# Designing a minibinder against an archaeal arrestin-like protein

The target was an arrestin-like N-terminal domain-containing protein from Archaea.

Target sequence: MTVDIKAPEKIKRGMVLEGTVIIALEKDVNFSDVIISFDNTITYPNPCTKNFSGWNLVSASQQNLDKGAKLRNAMIPFKFSIPEEAPPSYKGENIESIWQVNVKIDIPWAFDIHAEKYVEVER

Starting binder: MPKPFEQHLFFRLKDGDSIAELNVKVTSDGMTVKVTSSDSLSDTLRKQITDLISDLRDLFRRN

Co-folded model of the target and the binder:
């Protein structure tokens, strides 16, 4: 069973990120929600800070399927407009800025299915 | 009515009894940083705050 995310590896700010989530499960699954999001995470990964805590998530999210349907094979298109002011992908000495498409399939009475794909947002 | 771009970041840094919190606001006009710290702020934490702000300025530079 697979959840695959087709999206460009790189994109410029101010553009529209277009892609497709491809779901191929071995059996029909009852689901309560499929959430596709494009998320920015800015972290402080410096290991010298013993008690690091500090992050933020900036995202756009989309709800894409009728709830309560059975899910086995689906191709779900997505579009996310990237603000001109969005932080680019960035790897500095003390912080990182990471963008990724996240997929969450919420299944009643079972573990959720997750998938992610990194996308580089250029300056 | 288009929504203005606004991003808020929060960092909490700790070194022993020294604690610092950074509230960062980024808009199309620029970045502001508000630092709140414990009364006792170690030299290690002072440097980490300075370095973090430097990296944030680089990440969000307008040019």

Every structure and effect described here came from computational prediction, and none was measured.

## The rim of the interface

We began with K to R at position 14, which gave no change in predicted affinity. On the binder's first strand, lysine had rested against the target's N51, whereas arginine only grazed the target's C48. The positive charge was preserved, and the starting design remained the incumbent.

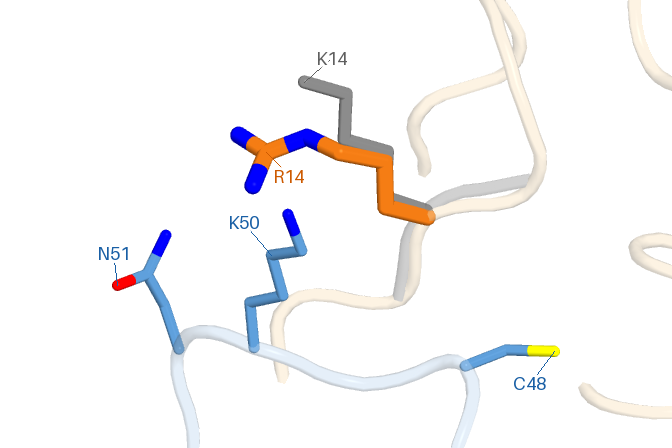
K to R at position 14 near the target's C48, K50 and N51, with the old side chain gray, the new one orange and target residues blue. Here and below, any dashes link polar atoms that lie close in one sampled model; the description keeps to bonds found in a majority of the models.

With P to R at position 2, the binder was predicted to grip the target about the same. Neither residue made a lasting contact from this N-terminal loop, and the mutation was not kept.

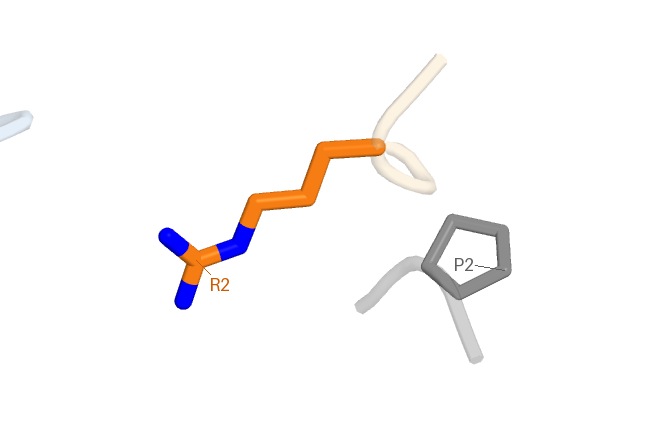
P to R at position 2, with no target residue close enough to draw.

The computed outcome of D to Y at position 51 was no real change in binding. On the binder's helix, aspartate had brushed the target's N94, and tyrosine brushed the target's Y44 instead. An aromatic ring offers plenty of surface, but this one found little to lie against.

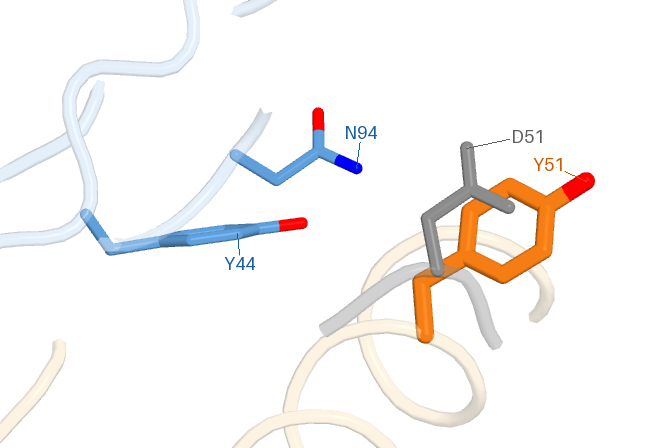
D to Y at position 51, with the target's Y44 and N94.

When F to Y was applied at position 10, modelled binding stayed flat. This strand phenylalanine had only skimmed the target's G54 and W55, and tyrosine, despite its added hydroxyl, found no regular partner.

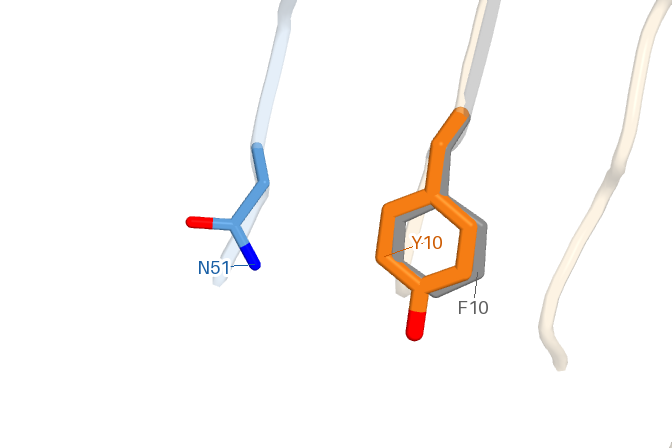
F to Y at position 10, with the target's N51.

For F to M at the same position, predicted binding held steady. The flexible methionine kept a faint touch on the target's W55. Taken together, the two mutants suggested that the interface depended little on a ring here, and we still had the starting design as incumbent.

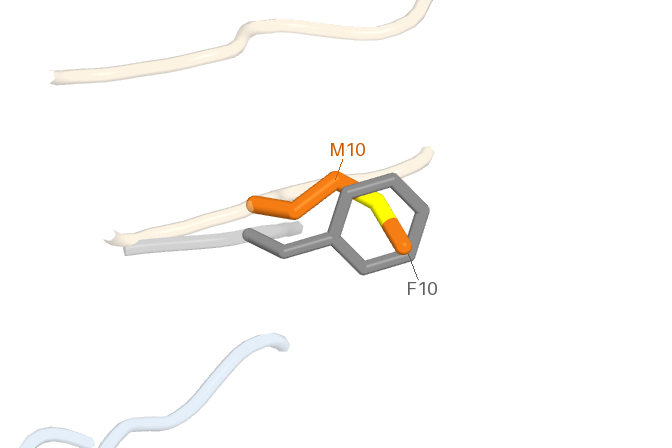
F to M at position 10, with no target residue close enough to draw.

## The helix and the neighbouring strand

The mutant with L to A at position 59 showed no change in predicted affinity. Near the end of the helix, leucine had nestled among the target's P87, P88, Y90, I95 and S97, while alanine reached only Y90. The binder's D58 also lost its hydrogen bond to that tyrosine, and the binder's R12 settled against the target's F52. That new contact may have offered some compensation, but the mutation was not kept.

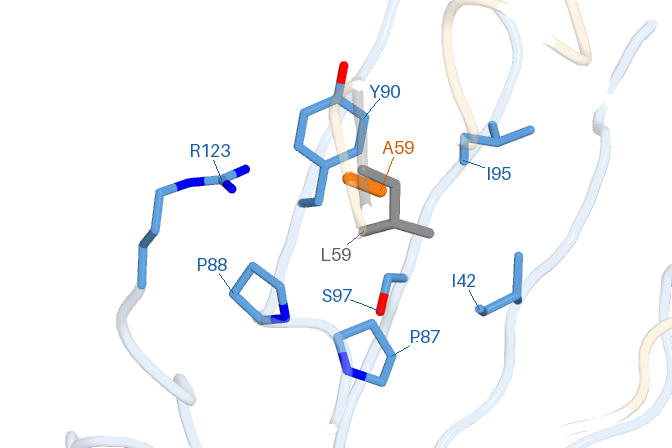
L to A at position 59, among the target's I42, P87, P88, Y90, I95, S97 and R123.

With Q to V at position 48, the binder was predicted to grip the target better. Glutamine on the helix had made only glancing contact with the target's Y44, C48 and T49, whereas valine packed against T49. A compact, nonpolar side chain probably suited that loop better than a long, polar one.

Elsewhere, the binder's S28 gained a hydrogen bond to the target's E85. The binder's L13 left the target's Y44, and the binder's D55 lost its hydrogen bonds to the target's N94. This mutant became the incumbent.

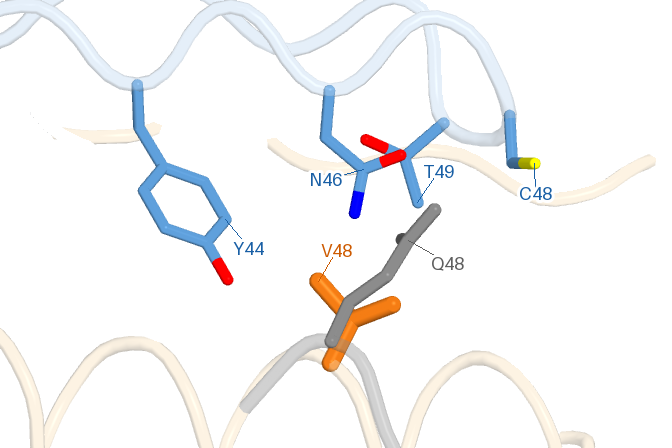
Q to V at position 48, with the target's Y44, N46, C48 and T49.

The outcome of R to E at position 12 was a predicted loss of binding. Arginine had hardly reached the target's N51 and F52. Glutamate packed against and hydrogen-bonded to N51, while its backbone paired with the target's K50 and N51, and the binder's F10 and K14 gained backbone pairing too.

But the pose had shifted. The binder's F5 came away from the target's P83 and A86, and the binder's Q7 lost its hydrogen bond to the target's N40. Closer pairing along the strand apparently did not repay those losses, so we kept the incumbent.

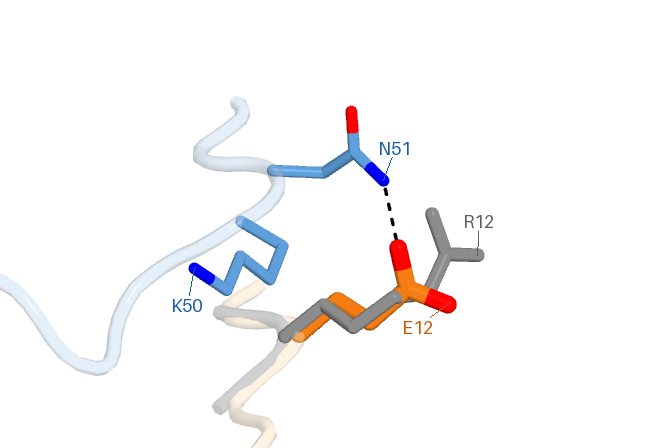
R to E at position 12, with the target's K50 and N51.

When F to V was applied at position 60, predicted binding fell sharply. Phenylalanine at the end of the helix had lain against the target's I42 and P87; with valine, the binder could not be placed reliably. Aromatic rings pack well against proline and aliphatic side chains, and valine was probably too short to span this patch.

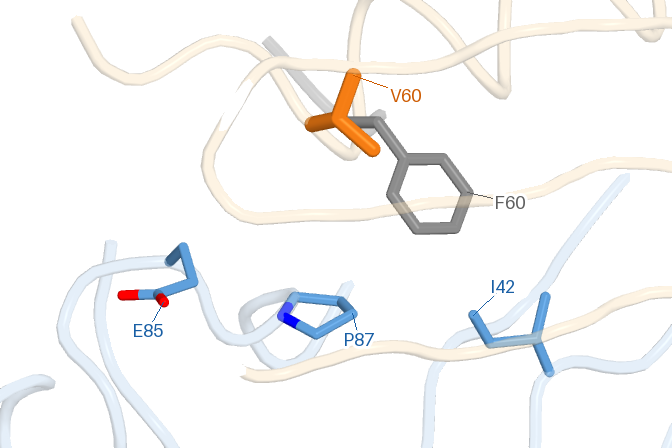
F to V at position 60, with the target's I42, E85 and P87.

## The N-terminal loop and first strand

For P to R at position 2, now tried with V48 in the binder, predicted binding improved. Again, neither residue held a consistent contact with the target, so the contacts did not explain the gain. A mutation that had been neutral earlier helped in this background, and the incumbent now carried R2 and V48.

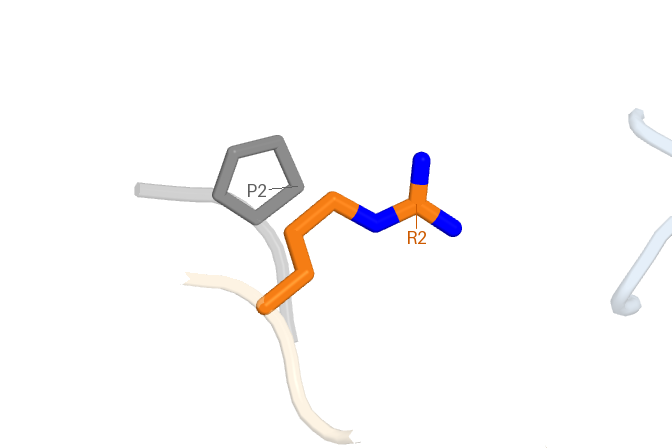
P to R at position 2 in the V48 binder, with no target residue close enough to draw.

The mutant with D to I at position 15 showed a large loss in predicted affinity. This strand aspartate had no stable target contact, and isoleucine just brushed the target's C48. The binder's D55 regained hydrogen bonds to the target's N94, but other contacts vanished: binder Q7 with target P87, binder S28 with target E85, and binder F60 with target I42. Perhaps the aspartate had helped shape the end of the strand, in a way that a branched, nonpolar residue could not.

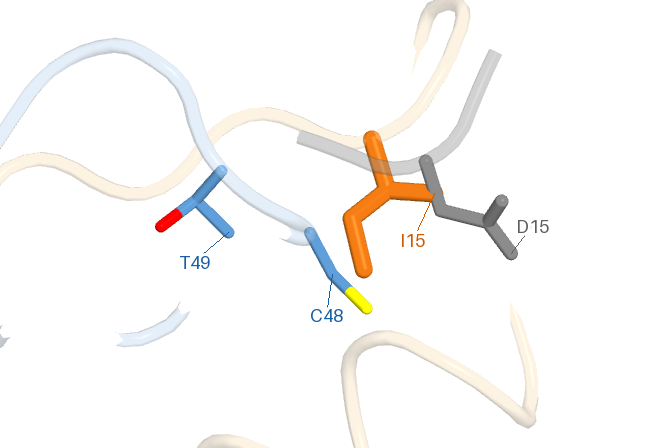
D to I at position 15, with the target's C48 and T49.

With L to E at position 13, the binder was predicted to grip the target far worse. Leucine had no persistent target contact in the incumbent, and glutamate scarcely met the target's C48, yet the pose moved. The binder's L9 slid from the target's I42 to Y44, and the binder's Q7 lost the target's N40 and P87. Some new contacts formed, including binder F5 with target L57. The leucine may have supported the binder's own packing, a role that a charged side chain would fill poorly.

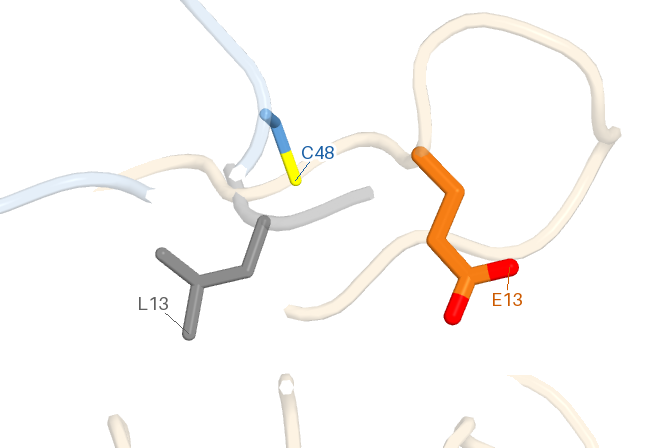
L to E at position 13, with the target's C48.

The outcome of L to D at position 9 was a large predicted loss of binding. This strand leucine had packed against the target's I42, and the aspartate mutant had no dependable bound arrangement. Burying a carboxylate against a hydrocarbon surface strips away its water without supplying a partner, which plausibly accounted for the loss. The incumbent still carried only R2 and V48.

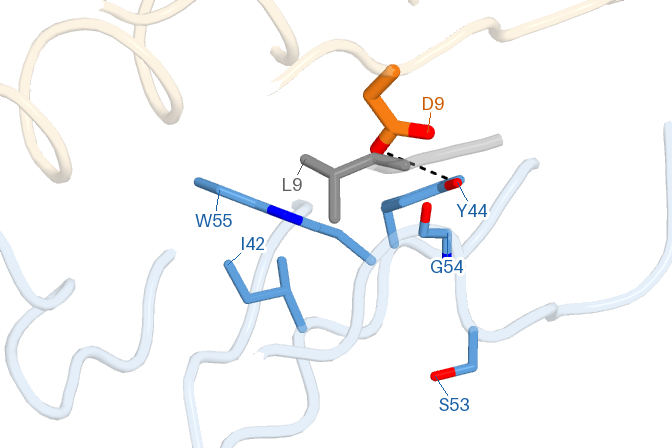
L to D at position 9, with the target's I42, Y44, S53, G54 and W55.

## Around the target's E85, P87 and Y90

When L to R was applied at position 59, predicted binding went down steeply. In the incumbent, leucine sat among the target's I42, P87, P88, Y90 and S97; with arginine, the modelled complex became too uncertain to interpret. Since alanine had been tolerated earlier, the likely trouble was putting length and charge into a mostly nonpolar site, more than removing leucine.

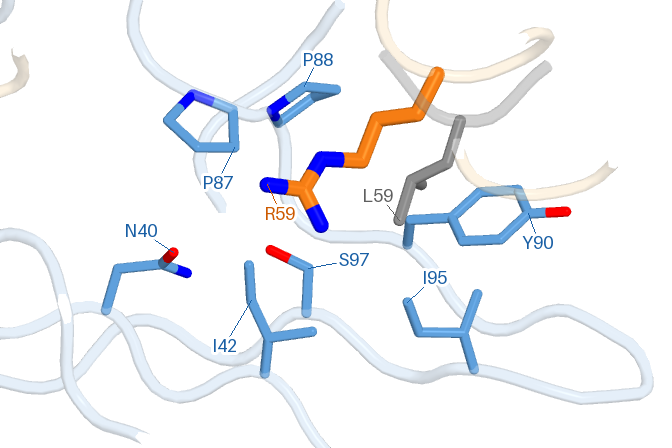
L to R at position 59, among the target's N40, I42, P87, P88, Y90, I95 and S97.

For S to E at position 28, predicted binding worsened greatly. This loop serine had hydrogen-bonded to the target's E85, and glutamate put a negative charge right against that same acid. Repulsion in place of a hydrogen bond was the natural explanation. The binder's L56 also lost the target's I95, and renewed contacts of binder L13 with target Y44 and binder D55 with target N94 did not rescue the mutant.

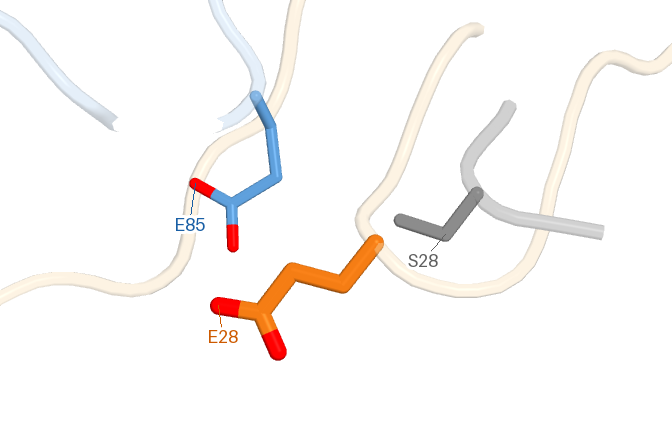
S to E at position 28, beside the target's E85.

The mutant with L to F at position 59 showed a loss in predicted affinity, though a milder one than with arginine. Phenylalanine retained the target's P87, P88, Y90 and S97 but missed I42. The binder's S28 lost its hydrogen bond to the target's E85, while the binder's V48 and D55 picked up the target's N46 and N94, respectively. Across alanine, arginine and phenylalanine, the site seemed to accept shrinking more readily than added bulk. Leucine stayed.

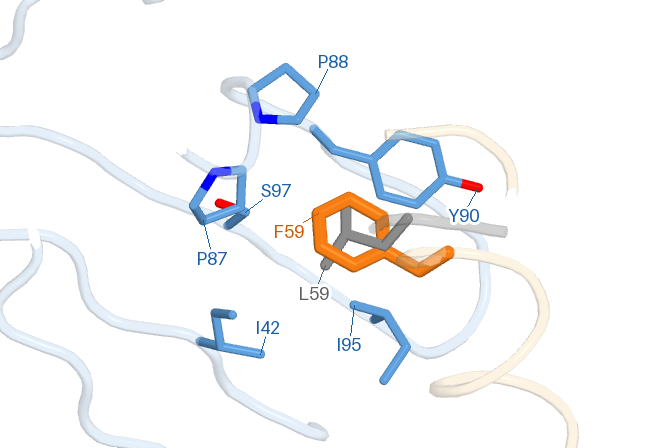
L to F at position 59, among the target's I42, P87, P88, Y90, I95 and S97.

## Polar positions on the helix and strand

With D to K at position 55, the binder was predicted to grip the target better. Aspartate on the helix had simply rested against the target's I95. Lysine kept that contact and added a hydrogen bond to the backbone of the target's E93. Its long hydrocarbon stem and charged tip probably suited a nonpolar surface bordered by an acidic loop. The binder's D51 also gained a hydrogen bond to the target's Y44, although the binder's L56 lost I95 on the target. This mutant became the incumbent.

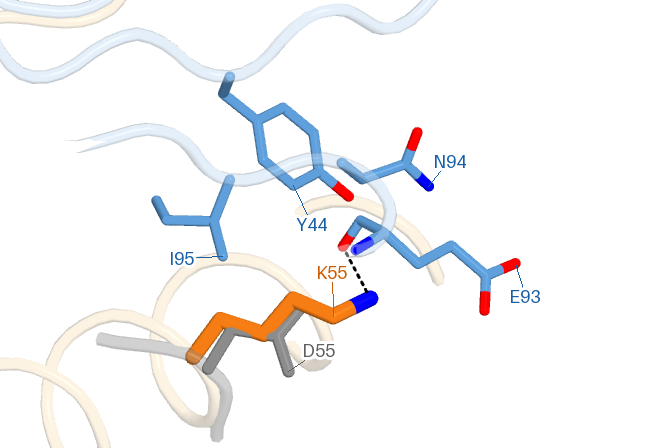
D to K at position 55, with the target's Y44, E93, N94 and I95.

The computed outcome of H to K at position 8 was no real change in binding. On the strand, histidine had lightly touched the target's W55, while the lysine mutant made a backbone hydrogen bond to the target's N56. Such a bond needs no particular side chain, and the starting histidine had made one too. The mutation was not kept.

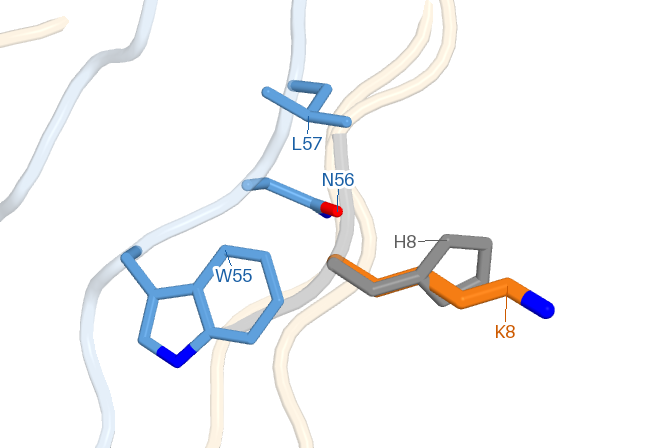
H to K at position 8, with the target's W55, N56 and L57.

## The whole interface

The best design carried Q to V at position 48, P to R at position 2 and D to K at position 55. It was predicted to bind far better than the start, with a confidently modelled interface. In this complex, the binder's R2 formed a salt bridge with the target's E85, a possible late clue to its benefit, and the binder's V48 lay against the target's Y44.

Final binder: MRKPFEQHLFFRLKDGDSIAELNVKVTSDGMTVKVTSSDSLSDTLRKVITDLISKLRDLFRRN

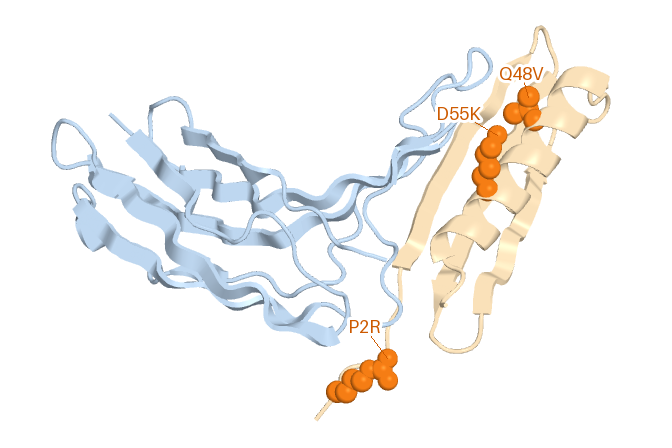
The whole final complex, with the target pale blue, the binder pale orange and the side chains that differ from the start as orange spheres.

## What the target wants

The predictions favored nonpolar cover for the target's I42 and P87, with leucine at binder position 9 and a large aromatic at 60. Binder position 59 suited leucine, and tolerated alanine in the starting background. Around this core, the better poses kept the binder's Q7 bonded to the target's N40 and the binder's F5 against the target's P83 and A86.

Toward the edges, they favored a compact nonpolar residue at binder position 48 and lysine at 55, reaching the target's E93 backbone. Near the target's E85, they favored a hydrogen-bond donor at binder position 28 and, once V48 was present, arginine at 2.

They disfavored acids at binder positions 9, 12, 13 and 28, extra bulk or a long charged side chain at 59, and a small valine at 60. They also favored retaining the binder's L13 and D15, where a lack of steady target contact had not meant that a residue was free to change.